Minibinder swaps against a Sphingomonadales BLUF domain-containing protein

Target: MHRIIYISTAADGLTDAGVADIVATAERDNPANQLTGFLLYNQRNFLQMLEGPRDRIGSLMRRIISDERHHGIVMMVDEEIAARSCADWQMRWIRLSLDMGRRSEELQTSLPVLSPGATQIVRNFALLS

Starting binder, 85 residues: SAEEIIRKYYKELEPYLNALREKGKYSPEAVDKAFEAFNKIFRKALREAKKEGFSDEDIKKIKKSFESVRLALLIWGGVFEEENQ

The site covered target strands (I7 to A10, N45, V74 to M76), adjoining loops (D12, R44, H71, G72) and a helix (Q120, I121, N124, F125). Binder helix 3 lay across it, with helix 1 alongside. Every structure and binding outcome here was computed, and none was measured. Each candidate was made from the parent, the best design so far, and its swaps were kept only if it came out ahead.

1. G78K/V79L/E82Q changed the end of helix 3, where G78 grazed target N124, V79 rested on target Q120 and I121, and E82 hydrogen-bonded to Q120. The candidate came out ahead in the prediction and became the parent. K78 packed against N124, L79 kept valine's partners, and Q82 bonded to both Q120 and N124. Fuller engagement of N124 probably helped, though no swap was isolated.

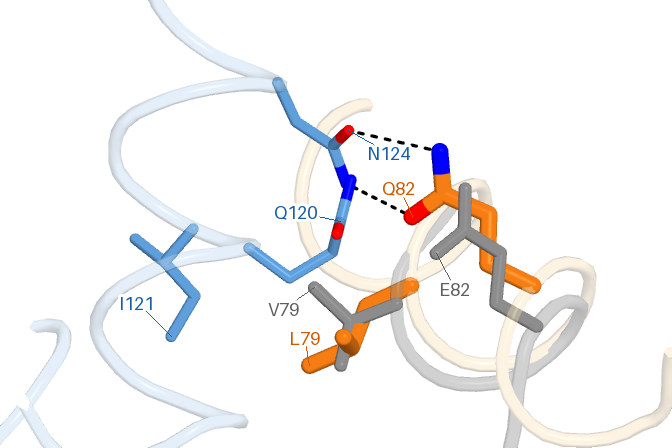
V79L/E82Q by target Q120, I121 and N124, with old side chains gray, new ones orange and target residues blue. Each close-up shows one of several predicted models, with close polar atoms joined by dashes; the text counts only contacts that most of the models share.

2. Y10W/E67K/L79F replaced the tyrosine on target G72 and V74, the glutamate bonded to target R44 and N45, and the leucine on target Q120 and I121. Predicted binding was far weaker. Both new rings kept the old partners, W10 adding target I73, but K67 only brushed target T9. Turning a salt bridge with R44 into like charges was the likeliest cost.

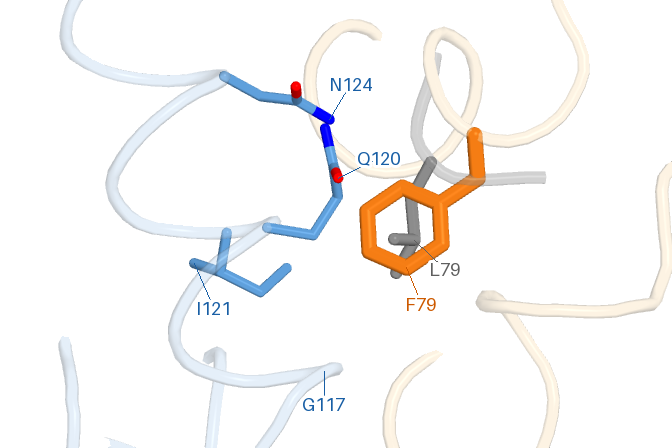
L79F by target Q120, I121 and N124.

3. L74F enlarged a helix 3 residue that grazed target L128. The prediction was essentially unchanged, and the parent stayed. The ring made equally little contact, suggesting a peripheral position.

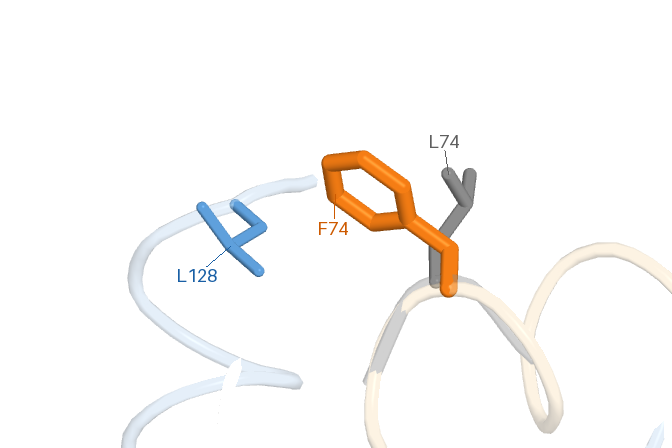
L74F beside target L128.

4. K61H/K64S/I75W altered the lysine paired with target E68, the lysine gripping target T9 to D12, and the isoleucine among target M76, I121 and F125. This candidate fell far behind in the prediction. H61 and S64 touched only target H71, while W75 traded I121 for target I7. Losing the salt bridges to E68 and D12 plausibly hurt, as might tryptophan's bulk.

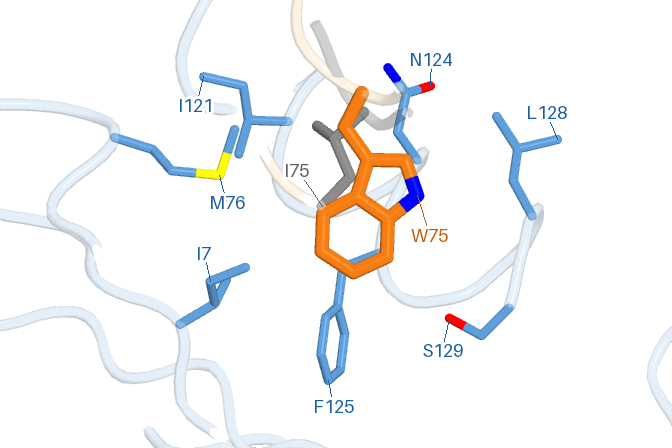
I75W among target I7, M76, I121, N124 and F125.

5. S65T added a methyl to a helix 3 serine hydrogen-bonded to the target G72 backbone. By the model, binding became less likely. T65 touched G72 without that bond, binder Y10 shifted to target I73, and binder K61 lost its salt bridge. The branch seemed to crowd a close fit.

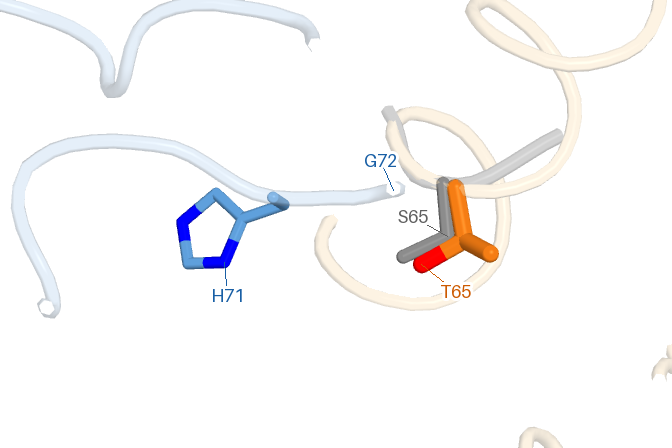
S65T by target H71 and G72.

6. K61N/S68K/L71Q changed the partner of target E68, the serine bonded to target T9, H71 and G72, and the leucine against target I7, N45 and F125. The candidate was far less likely to bind, by the model. Its placement was too uncertain to read contacts from. Lysine may have overfilled the serine's niche, and glutamine may have suited the largely nonpolar patch poorly.

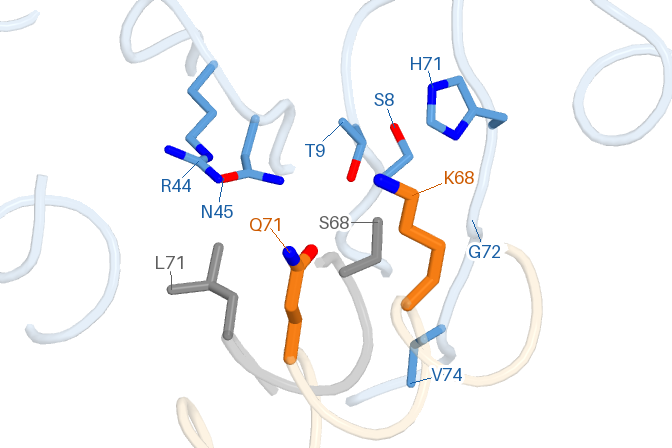
S68K/L71Q near target T9, N45, H71 and G72.

7. In K64H/S68Y/W76L, the old lysine paired with target D12, the serine bonded to target T9, H71 and G72, and the tryptophan covered target M76. The prediction put it far behind. L76 still met M76, but H64 lacked the salt bridge, and Y68 kept its hydrogen bond only to H71. Binder K60 and K61 also lost salt bridges. The ring's wider packing apparently could not replace this polar network.

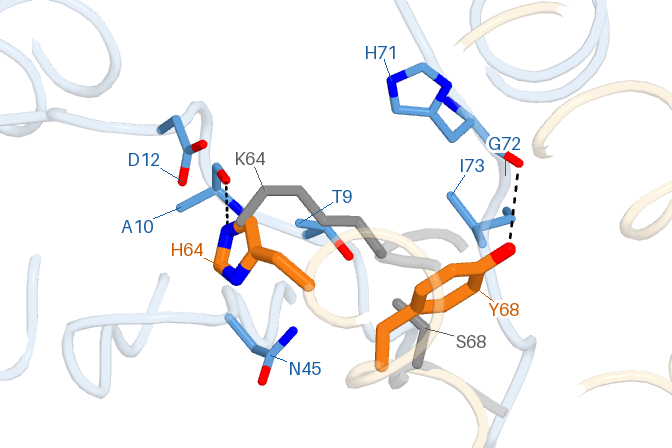
K64H/S68Y near target T9, D12, H71 and G72.

8. S65T/E67D/W76Y involved the binder's hydrogen bond to target G72, salt bridge to target R44 and packing against target M76. Binding was predicted to weaken. D67 and Y76 preserved their roles, but T65 again lacked its bond, and binder I75 lost a backbone bond to target N124. Given candidate 5, S65T may have been enough to explain the decline.

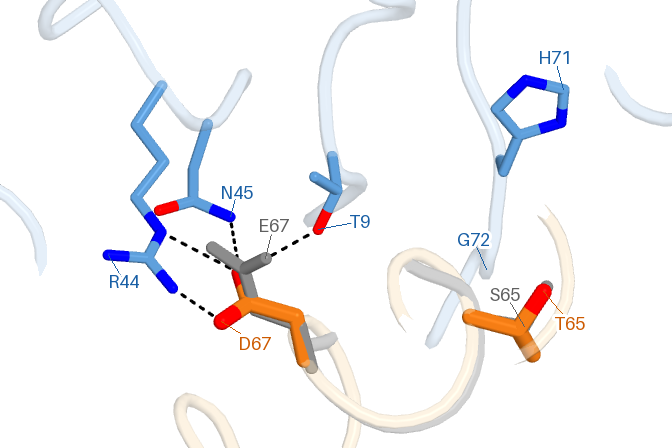
S65T/E67D near target T9, R44, N45 and G72.

9. Y26R changed a binder loop residue with no lasting target contact. The candidate was predicted to bind more tightly and became the parent. R26 made no consistent contact either, so the contacts did not explain the gain.

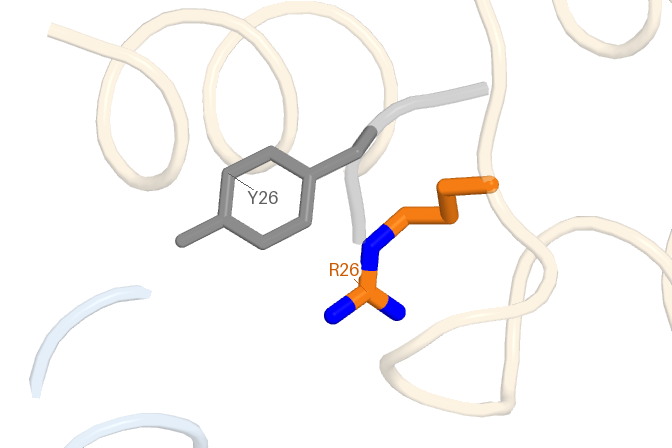
Y26R, with the old binder overlaid on the new pose and no target residue near enough to draw.

10. I75H replaced the isoleucine nestled against target M76, I121, N124 and F125. It came out behind in the prediction. H75 touched only N124, and no longer bonded to it through the backbone. A polar ring was probably a poor match for this hydrophobic patch.

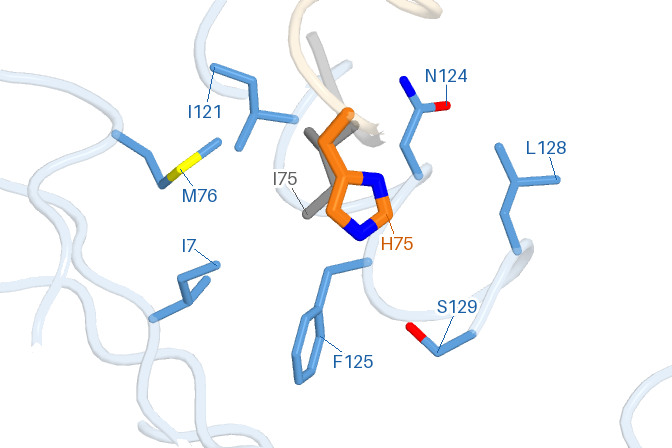
I75H among target M76, I121, N124 and F125.

11. S65L/W76I/Q82T changed the serine bonded to target G72, the tryptophan on target M76 and the glutamine bonded to target Q120 and N124. Much weaker binding was predicted. All three still packed, but L65 and T82 made no hydrogen bonds, and binder S68 lost part of its network. Leucine's side chain could not bond, and threonine was perhaps too short.

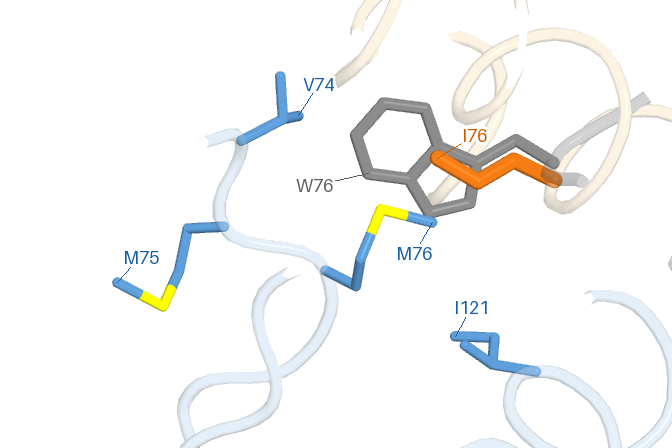
W76I by target V74, M75, M76 and I121.

12. E67Y/L74F/Q82H replaced the acid bonded to target R44 and N45, the leucine near target L128 and the amide bridging target Q120 and N124. The model rated binding less likely. F74 now packed against L128, but Y67 merely skimmed target T9 and H82 disengaged. The lost polar bonds likely outweighed the added packing.

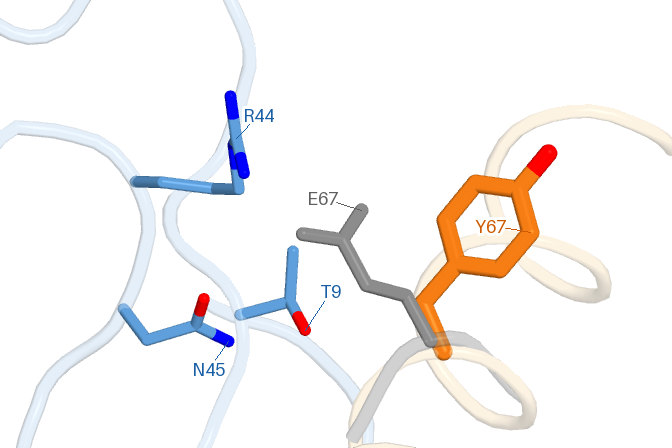
E67Y near target T9, R44 and N45.

13. K23A/L74Q/F80A changed two binder residues without stable target contacts and the leucine grazing target L128. The candidate came out about level in the prediction and was not kept. Contacts stayed as they were, suggesting these side chains contributed little.

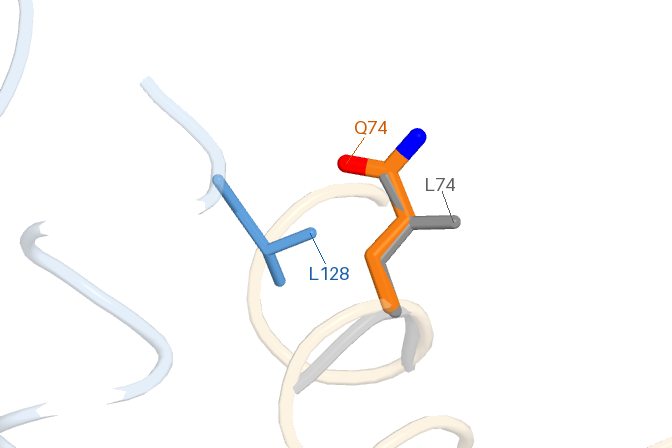
L74Q beside target L128.

14. E3Q neutralized a helix 1 residue with no persistent target contact. Predicted binding hardly moved, and the parent remained. Q3 was likewise unengaged, so this charge seemed unimportant.

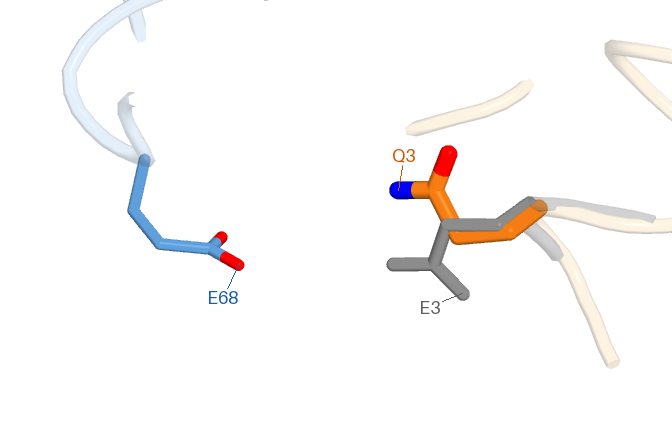
E3Q near target E68.

15. R21L/K61R/L71W altered the arginine bonded to the target M75 backbone, the lysine paired with target E68, and the leucine on target I7, N45 and F125. It landed far behind in the prediction. L21 spread over target M75 to D78 without the bond, R61 lost the salt bridge, and W71 moved to target L128 and S129. Tryptophan was perhaps too large for leucine's place, though any of the swaps could have contributed.

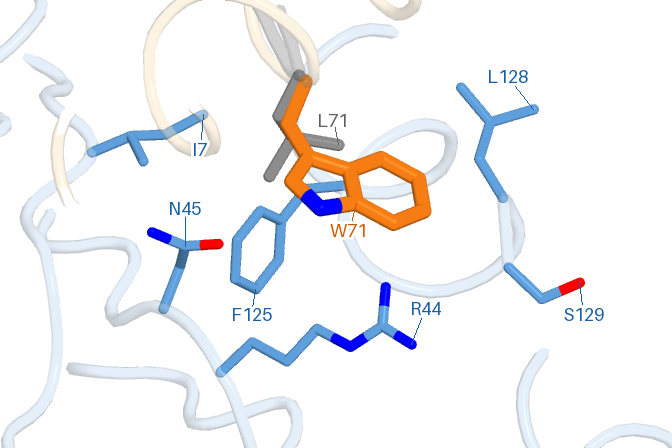
L71W near target I7, N45, F125, L128 and S129.

16. K64Q/E67K/S68W changed the helix 3 residues around target T9, which also bonded to target D12, R44 and G72, respectively. Binding was far less likely, by the model, and no reliable arrangement emerged. Lost charge pairing and bulk at binder position 68 were plausible causes.

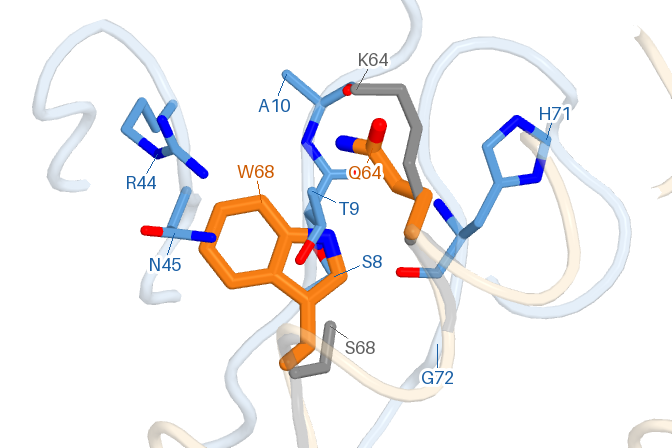
K64Q/S68W overlaid on the parent's pose, near target T9, R44, H71 and G72.

The best design was candidate 9, carrying Y26R/G78K/V79L/E82Q. It was predicted to bind more tightly than the start, with a confidently modelled interface.

Final binder: SAEEIIRKYYKELEPYLNALREKGKRSPEAVDKAFEAFNKIFRKALREAKKEGFSDEDIKKIKKSFESVRLALLIWGKLFEQENQ

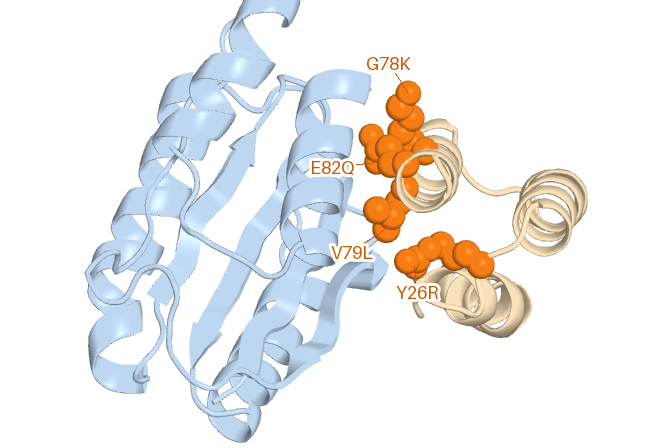
The final complex, with the target pale blue, the binder pale orange and side chains changed from the start as orange spheres.

The predictions favored a helix 3 that began polar: K60 and K64 facing target D12, K61 facing target E68, an acid at 67 facing target R44, and small serines at 65 and 68 bonding to the target backbone. Beyond these, they favored aliphatic L71 and I75 against target F125, with A72 and W76 on target M76. Binder K78, L79 and Q82 were favored together along the target helix, while binder Y10 and R21 flanked the site. Binder R26 was preferred for unexplained reasons, and positions 3, 23, 74 and 80 appeared tolerant.

The predictions disfavored branching at binder position 65 and histidine at 75, each tested alone. On the weaker evidence of combined swaps, they also argued against bulk at 68, polar or oversized residues at 71, and giving up K64, the acid at 67 or the hydrogen bonds of Q82.